# Variants of a nanobody against a dioxygenase ferredoxin subunit

The target is the ferredoxin subunit of 3-phenylpropionate/trans-cinnamate dioxygenase.

Target sequence: MTAEDHPTEAPTDDEDNSGWVRIDEARTLDDESAIHLDIGRHEICLIRSLGRIHAIRDECTHGQVLLSEGDVESGYVECWLHGSRFDLDTGVPTGPPATEPVAVYPVRMTDDEIEVRLPTSDD

Starting nanobody, numbered sequentially along the chain: QLQLVESGGGLVQAGGSMRLSCAASGSIIGLAMGWHRQAPGKQRELVAAINVVSIYYDDSVKGRFTISRDNTKNTVYLQMNSLKVEDTAVYYCARIVHRYGDGRLYWGQGTQVTVSS

Computed backbone of the complex, before any changes:
Amino acid sequence: MTAEDHPTEAPTDDEDNSGWVRIDEARTLDDESAIHLDIGRHEICLIRSLGRIHAIRDECTHGQVLLSEGDVESGYVECWLHGSRFDLDTGVPTGPPATEPVAVYPVRMTDDEIEVRLPTSDD
Amino acid sequence: QLQLVESGGGLVQAGGSMRLSCAASGSIIGLAMGWHRQAPGKQRELVAAINVVSIYYDDSVKGRFTISRDNTKNTVYLQMNSLKVEDTAVYYCARIVHRYGDGRLYWGQGTQVTVSS
């Protein structure tokens, strides 16, 4: 069970605040669109789809190209290279050619700010 | 419809280099473009591709081939170094389009590359 997309309570002052990063770019991202963000060492594909913000690793697992250069379609992103599609909630490819999921990062809203939880060490 | 014309092919000895060009009839800004090749009796295969930022290479050419683009000249290039006999093929430039599973590609006429030992 992961806490991605659905934090049920405000983080405390302890370790639960660790790794959360405010993402100002989410405010202006058009629906059914994606952008690439470099946050520290993380390459993030930030996506708005069906009004929701998603954050995934910006690398197609089949062709190692940027997913942010692909097409966003109602809960999925499609890689431009060979057409692999990934579910934005789970990161799981919906069929070939990709067989490996992409990393999905938790997103939360706090006082109308969007935050993404990124690992503080190597994945 | 965007028209694509390949050039630069020919005969080269193994270990040599060659640069292919793909001249487009219109703007290629923002378009995913690629080079495919087809050896005799084999299926056409993607060799290299370039989008706005991302670049892809087939494992068989990684480190030897370089794809690039010049948007001001509407041209895509394939620099091929350390050529091998197995690189012998007709090379095709293509615009890569995937939309709702529609992987249609638009091809030029191709340019022959022959690598002799």
């Amino acid at each position: 069970m992961t806490a991605e997309d659905h934090p049920t309570e405000a983080p405390t002052d302890d370790e639960d605040n660790s790794g959360w990063v405010r993402i100002d770019e989410a405010r202006t991202l058009d629906d059914e669109s994606a952008i690439h963000l470099d946050i520290g060492r993380h390459e993030i594909c930030l996506i708005r789809s069906l009004g929701r913000i998603h954050a995934i690793r910006d690398e197609c697992t089949h062709g190692q190209v940027l997913l942010s250069e692909g097409d966003v379609e109602s809960g999925y992103v499609e890689c431009w290279l060979h057409g692999s599609r990934f579910d934005l909630d789970t990161g799981v490819p919906t069929g070939p050619p990709a067989t490996e999921p992409v990393a999905v990062y938790p997103v939360r809203m706090t006082d109308d700010e969007i935050e993404v939880r990124l690992p503080t060490s190597d994945d | 419809q965007l028209q694509l014309v390949e050039s630069g092919g020919g005969l080269v000895q193994a270990g040599g280099s060659m640069r292919l060009s793909c001249a487009a009839s219109g703007s290629i800004i923002g378009l995913a473009m690629g080079w495919h090749r087809q050896a005799p009796g084999k299926q056409r295969e993607l060799v290299a591709a370039i989008n706005v930022v991302s670049i892809y290479y087939d494992d068989s050419v990684k480190g030897r081939f370089t794809i690039s683009r010049d948007n001001t000249k509407n041209t895509v290039y394939l620099q091929m170094n350390s050529l091998k006999v197995e690189d012998t093929a007709v090379y095709y430039c293509a615009r890569i389009v995937h939309r709702y599973g529609d992987g249609r590609l638009y091809w030029g006429q191709g340019t022959q590359v022959t690598v002799s030992s």

All structures and changes in binding described here are computed predictions, not measurements.

1. The first variant makes I50E and Y56R in CDR2 of the starting design, which serves as the template (the best design so far). I50 only grazes target W80, while Y56 rests on target L81. Upon mutation, the complex is predicted to form about as readily, and the template is kept. Neither new residue holds a steady contact, and the binder sits differently, so the tie says little about how the original arrangement tolerates these charges.

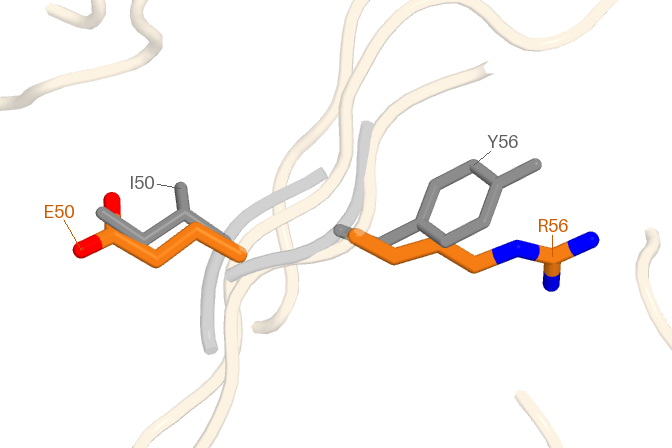
Y56R and I50E, with the template laid onto the variant's pose; in all close-ups old side chains are gray, new ones orange and any target residues blue. Each close-up shows one of several predicted models, with close polar atoms joined by dashes; the text counts only contacts that most of the models share.

2. V52K in CDR2 comes with I96Y, R99K and G101N in CDR3. The V52 backbone hydrogen-bonds to target E69, I96 brushes target W80 and L81, R99 brushes target E78, and G101 has no steady partner. The predicted effect on binding is a probable impairment. K52 keeps the backbone bond, Y96 lies against target W80, the K99 backbone bonds to target D71, and N101 grazes target E78. Binder S54, however, loses its contact with W80, which may outweigh these gains.

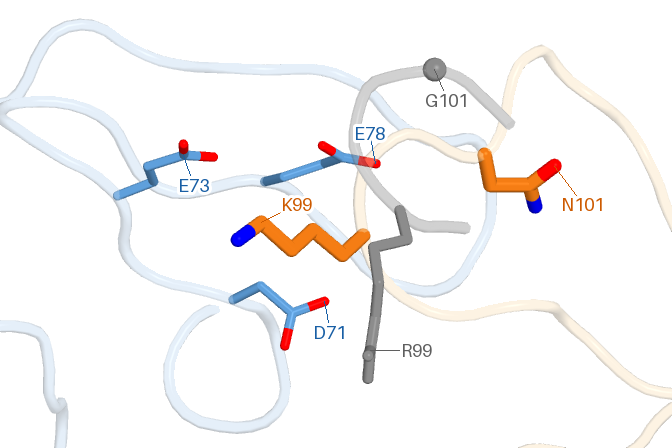
R99K and G101N with target D71, E73 and E78.

3. V53R and Y100F alter CDR2 and CDR3. V53 touches target L66 and bonds through its backbone to target E69, while Y100 hardly reaches target E78. The pair is predicted to make a tighter binder, and the variant becomes the template. R53 keeps the valine's contacts, adds packing and a hydrogen bond with target H36, and forms a salt bridge with target D38. F100 settles against target D71, V72, E73, E78 and R85, its backbone bonding to E78. Arginine plausibly suits this acidic target, and a ring without a hydroxyl may lie more easily across its strands, but the two contributions cannot be separated.

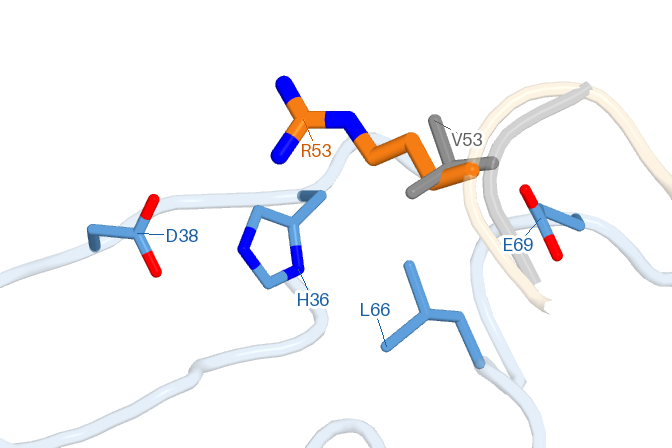
V53R with target H36, D38, L66 and E69.

4. S54T is paired with I96L. In CDR2, S54 touches target V65 and W80 and hydrogen-bonds to the target's L66 backbone and E69; I96 rests on W80. When both are applied, modelled binding weakens greatly. The binder cannot be placed reliably, so no contacts explain the loss. Threonine keeps the hydroxyl, but its added methyl may not fit so closely bonded a site.

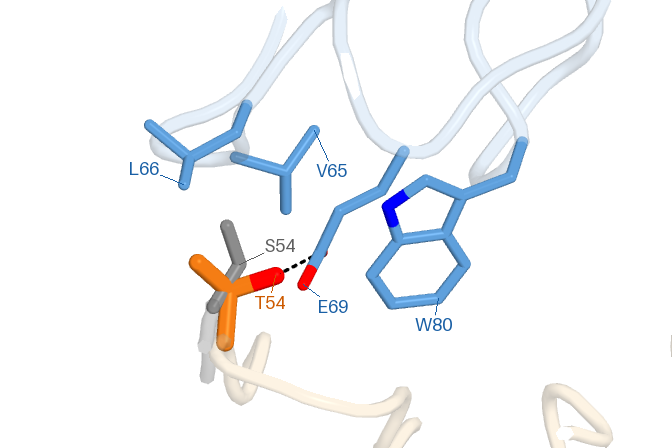
S54T with target V65, L66, E69 and W80.

5. A32Y, V52N, R53H and H98F span all three CDRs. A32 lies against target W80, V52 and R53 hold target E69 through their backbones, and R53 also reaches target H36, D38 and L66. H98 bonds to the backbone of target L81 and touches target H82 and G83. Predicted affinity shows a steep decline from the template. No dependable structure emerges, though crowding of W80 by tyrosine and loss of the arginine's salt bridge are possible causes.

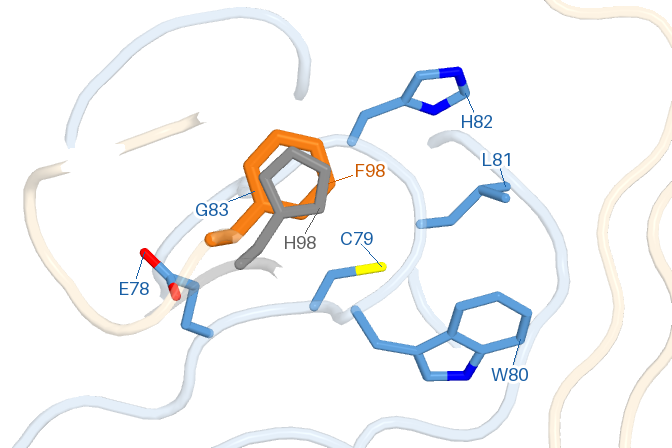
H98F with target E78 and W80 through G83.

6. Consider R53K and S54K, which replace the CDR2 neighbours that share target L66 and E69. Together they are expected to worsen binding severely. The binder's position is left uncertain. Lysine preserves the charge at 53, so the more suspect change is at 54, where a long chain replaces a small hydrogen-bonding one.

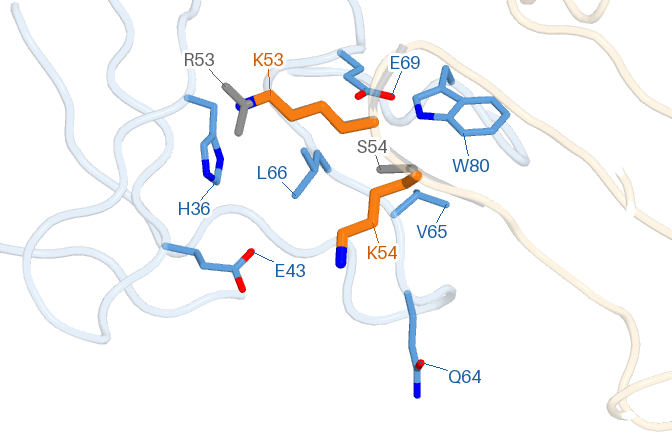
S54K and R53K with target H36, V65, L66, E69 and W80.

7. A32P in CDR1 joins H98R and R104E in CDR3. A32 touches target W80, H98 meets the target loop from L81 to G83, and R104 has no lasting contact. With these mutations the complex is predicted to form more readily, and all are carried forward. P32 stays on W80, while R98 bonds to the backbones of target W80 and L81 and lies against W80 and H82. Binder F100 gains a backbone bond to target R85, and E104 finds no steady partner. The added hydrogen bonds may explain the gain, although no mutation is tested alone.

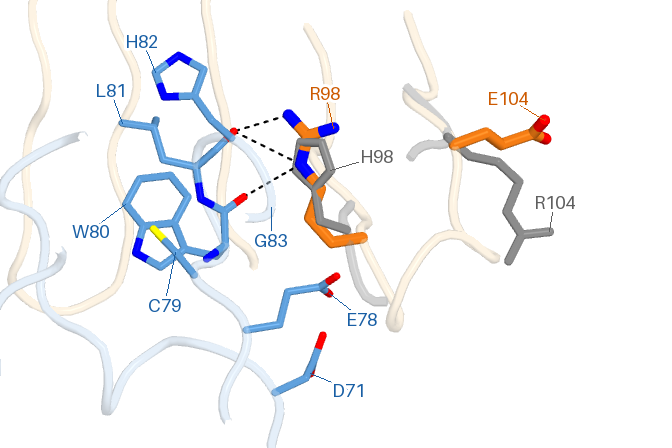
H98R and R104E with target D71, E78 and W80 through G83.

8. I29S and L31I change CDR1 residues that have no steady target contact, and I96W enlarges a CDR3 residue resting on target W80. The computed verdict is a probable impairment. W96 keeps that packing and bonds to the W80 backbone, but binder R98 loses both its contacts with W80, and R53 loses its hydrogen bond to target H36. The indole seems to compete with R98 for the same patch.

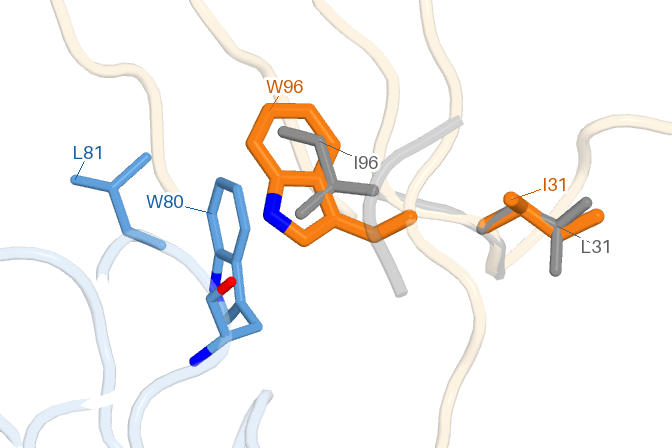
I96W and L31I with target W80 and L81.

9. N51G in CDR2 accompanies R98E, R99Y and F100N in CDR3. N51 lies against target E69 and W80, R98 holds the target's W80 loop, the R99 backbone bonds to target D71 and E78, and F100 covers the adjoining strands. The set is predicted to make a far looser binder. Y99 keeps the bond to E78 and touches target G83, but G51 and N100 make only glancing contacts, and E98 sits close to target D71. Lost packing and repulsion between carboxylates probably both contribute.

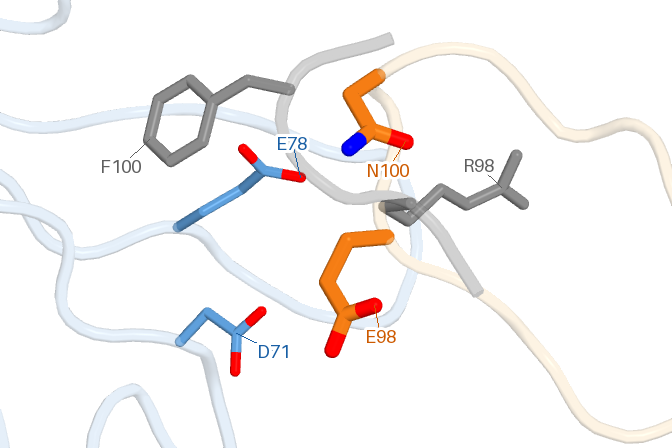
F100N and R98E with target D71 and E78, the template laid onto the variant's pose.

10. P32A and R98H restore starting residues, alongside Y56T in CDR2 and G103L in CDR3. P32 touches target W80, R98 holds the W80 loop, Y56 lies on target L81 and H82, and G103 has no steady partner. When these are applied, modelled binding strengthens, and this variant becomes the template. T56 bonds to the backbone of target G63 and touches target V65, while L103 covers H82. A32 stays on W80, and H98 packs against target D71 and W80, hydrogen-bonding to D71. The backbone bond to target E78 passes from binder R99 and F100 to G101, and F100 leaves target V72. The mutations may cooperate, with leucine taking over H82 as threonine engages another loop.

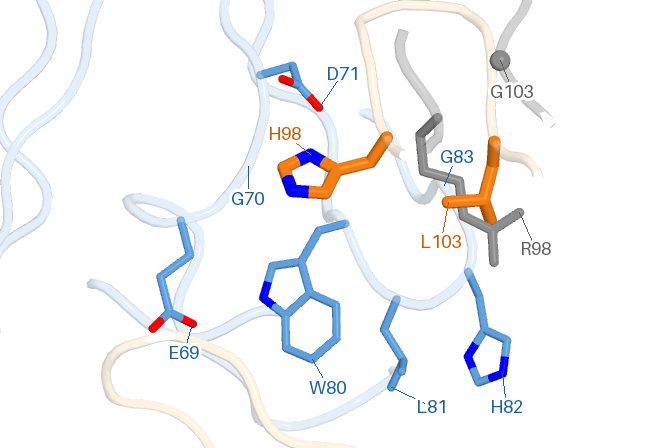
R98H and G103L with target D71, W80, L81 and H82.

11. S54V and H98G remove two polar side chains. S54 bonds to target L66 and E69, and H98 bonds to target D71 while touching target W80. Predicted affinity falls far below that of the template. There is no trustworthy structure to inspect, but neither valine nor glycine can form side-chain hydrogen bonds, so CDR2 and CDR3 may each lose an anchor.

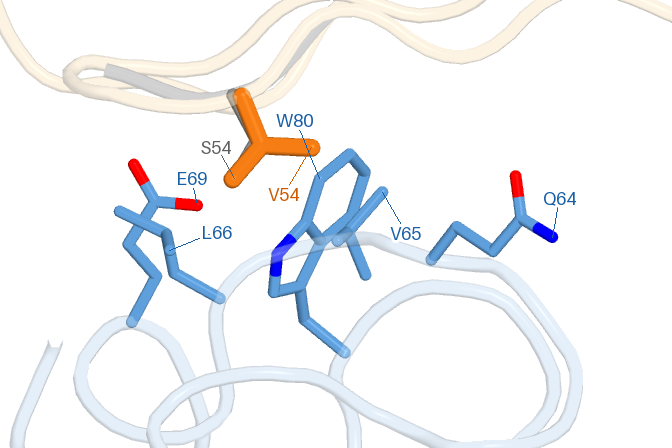
S54V with target Q64, V65, L66, E69 and W80, the variant laid onto the template's pose.

12. Consider N51V, V52Y, R53T and S54T, which rewrite a CDR2 stretch whose every residue contacts target E69. They are expected to worsen binding greatly. The binder moves, placing V51 on target I39 and G40 and Y52 among target V21, I23, E25, L37 and I39, with hydrogen bonds to target D24 and E25. Neither threonine keeps a steady contact. The new patch appears a poor substitute for the network around E69.

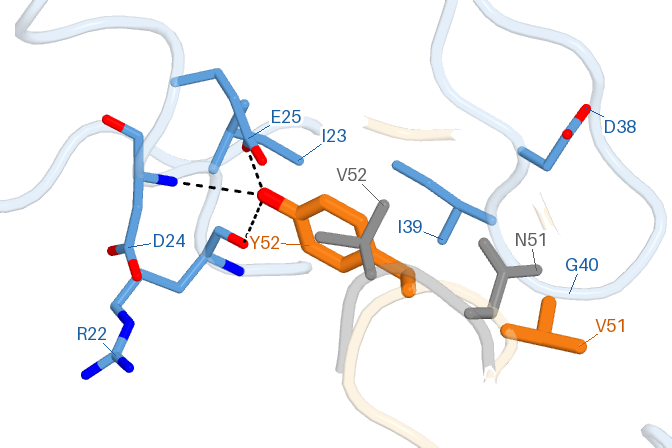
V52Y and N51V with target I23, D24, E25, I39 and G40, the template laid onto the variant's pose.

13. N51H, V52R, S54Y and H98Y each introduce a larger side chain. The original CDR2 residues gather around target E69, and H98 meets target D71 and W80. Upon mutation, the complex is predicted to form much less readily. Its geometry is unresolved, so crowding around E69 and W80 is only a plausible explanation.

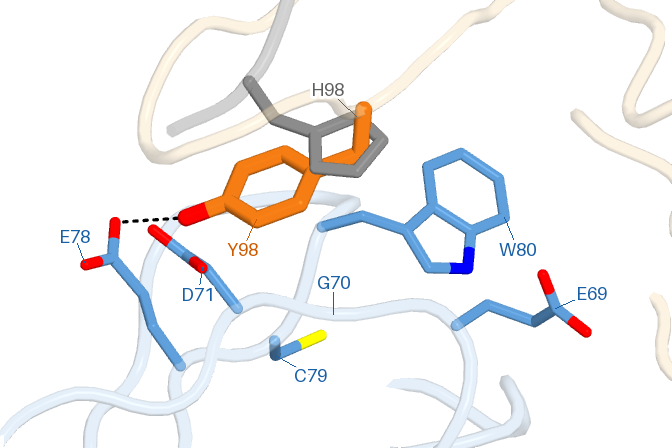
H98Y with target E69, D71, E78 and W80.

14. N51L and F100M place nonaromatic hydrophobic residues in CDR2 and CDR3. N51 touches target E69 and W80, and F100 spreads over target D71, E73, Y76, E78 and R85. The prediction is a large impairment. No reliable binding mode is found. Leucine may sit badly beside a carboxylate, and flexible methionine may not replace a flat ring.

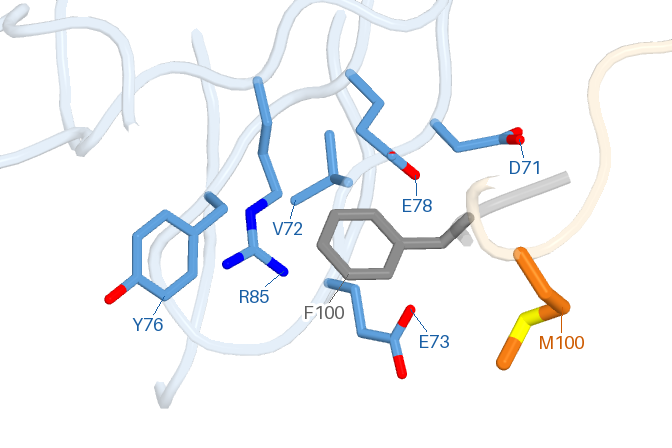
F100M with target D71, V72, E73, Y76, E78 and R85.

15. N51A, V52S and T56Y in CDR2 come with D102R in CDR3. N51 and V52 contact target E69, T56 engages target G63 and V65, and D102 skims target E78. Relative to the template, the modelled binder is much looser. A51 and S52 keep their predecessors' partners, and R102 has no steady one. Y56 turns to target L81, which framework residue L46 no longer touches. Giving up the G63 bond and the framework contact may account for part of the loss.

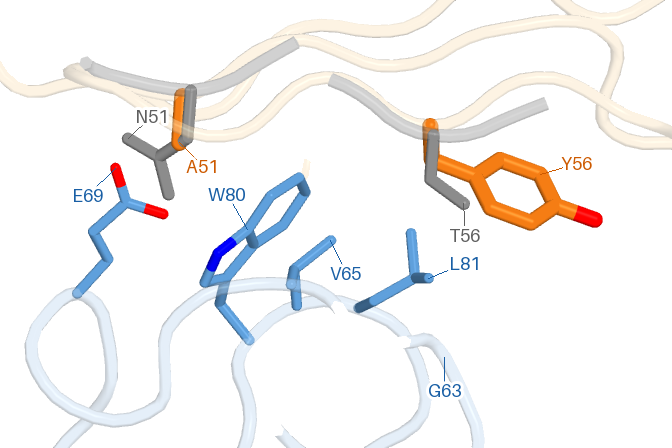
T56Y and N51A with target G63, V65, E69, W80 and L81.

16. R53Y and F100S replace the residues lying on target H36 and L66 and on the target strands around Y76, respectively. When both are applied, binding is expected to weaken sharply. The complex is too uncertain to yield contacts, though serine is presumably too small to cover the surface that phenylalanine occupies.

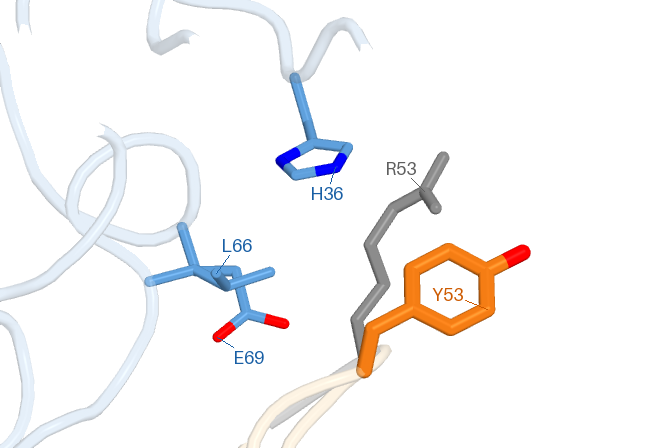
R53Y with target H36, L66 and E69, the variant laid onto the template's pose.

17. T56S and F100L trim two side chains. T56 meets target G63 and V65, and F100 spans target D71, E73, Y76, E78 and R85. Computed affinity shows a large decline from the template. S56 shifts to target L81, and L100 merely brushes E73. Binder H98 gains target H82 but loses its bond to D71, while binder I96 and G101 let go of target W80 and E78, respectively. The threonine methyl may orient its hydroxyl, and the phenyl ring may brace much of CDR3.

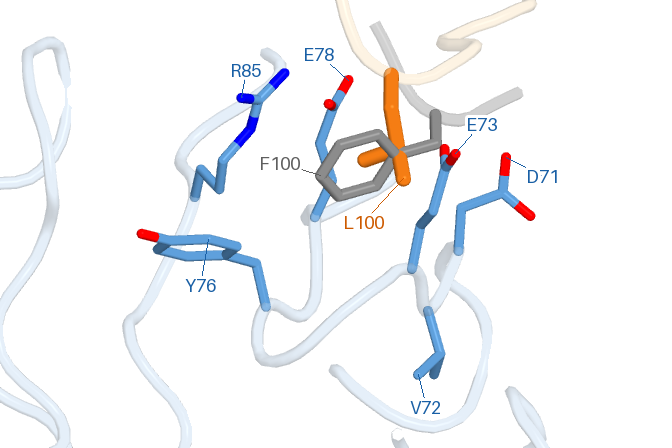
F100L with target D71, V72, E73, Y76, E78 and R85.

18. Consider N51G, V52P, R53L and H98R, which alter three CDR2 partners of target E69 and a CDR3 partner of target D71 and W80. They are predicted to worsen binding greatly. No placement of the binder is convincing. Proline lacks the amide hydrogen that position 52 probably donates to E69, and glycine may loosen the same loop.

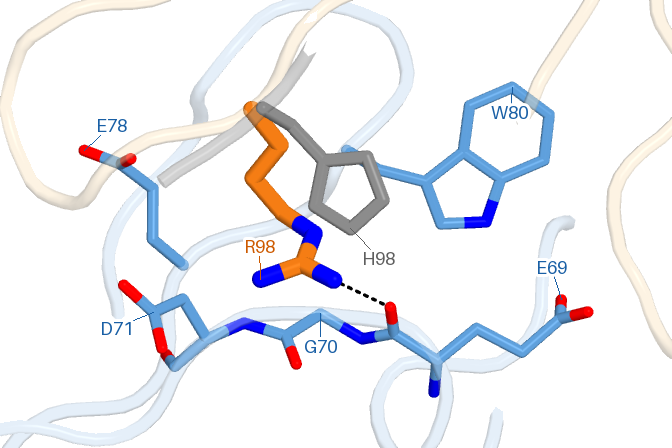
H98R with target E69, G70, D71, E78 and W80.

19. G30N in CDR1 is combined with N51S, T56Y and H98R. G30 has no steady contact, N51 touches target E69 and W80, T56 bonds to target G63, and H98 bonds to target D71. With these mutations the complex is predicted to form far less readily. N30 stays unengaged, S51 bonds to E69 and touches W80, Y56 lies on target L81 and H82, and R98 bonds to the backbones of target W80 and L81. Binder S54 loses its backbone bond to E69, and L103 leaves H82. Since Y56 and R98 coexist in variant 7, the cost may lie in competition with L103 or in the change at 51.

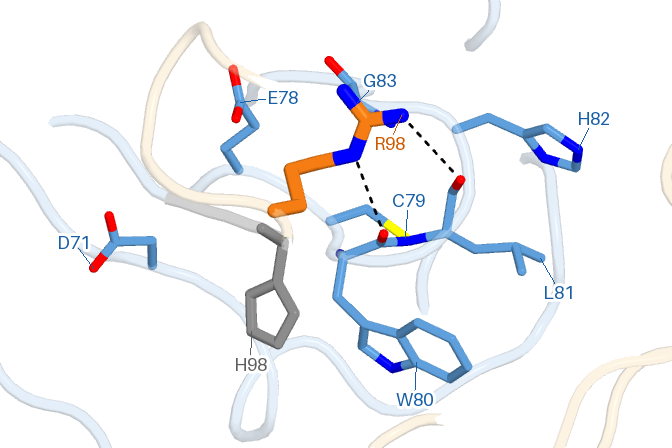
H98R with target D71, E78 and W80 through G83.

Variant 10 ranks highest in the series and is predicted to bind far better than the start, with a confidently modelled interface. It differs from the start by V53R, Y56T, Y100F, G103L and R104E.

Final sequence: QLQLVESGGGLVQAGGSMRLSCAASGSIIGLAMGWHRQAPGKQRELVAAINVRSITYDDSVKGRFTISRDNTKNTVYLQMNSLKVEDTAVYYCARIVHRFGDLELYWGQGTQVTVSS

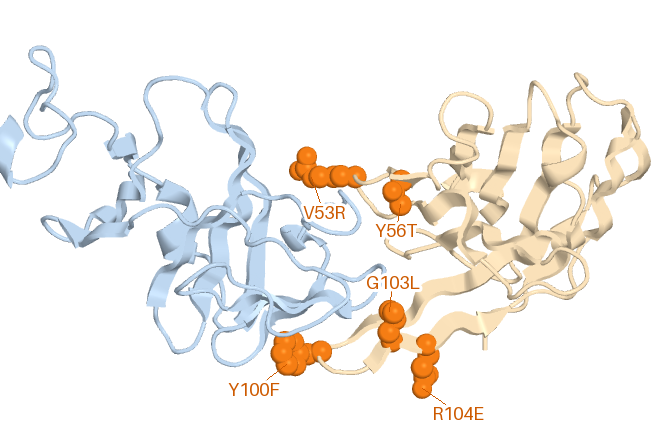
The final complex, with the target pale blue, the binder pale orange and the side chains that differ from the start as orange spheres.

The predictions favor a binder that holds target E69 with CDR2, surrounds target W80, and lays CDR3 across the neighbouring strands. Every variant combines mutations, so the preferences at single positions are inferences.

In CDR2, they favor asparagine at 51 against E69 and W80, a backbone free to bond to E69 from 52 to 54, and a long arginine at 53 over target H36 and L66, although its salt bridge to target D38 is absent from the final model. Serine at 54 supplies a small hydroxyl for target L66 and E69, and threonine at 56 reaches the backbone of target G63. In CDR3, they favor a phenyl ring at 100, leucine at 103 on target H82, and a hydrogen-bond donor at 98, where the choice between histidine and arginine seems to depend on the surrounding residues. Binder A32, A49 and I96 provide modest nonpolar side chains around target W80, and framework L46 covers target L81.

The predictions argue against replacing binder N51, R53, S54 or F100, even conservatively, since every variant that does so fares far worse. They also disfavor an acid at 98 near target D71, a bulky aromatic at 96, and proline at 52. Added contacts are no assurance of better predicted binding when they displace those already around target E69 and the W80 loop.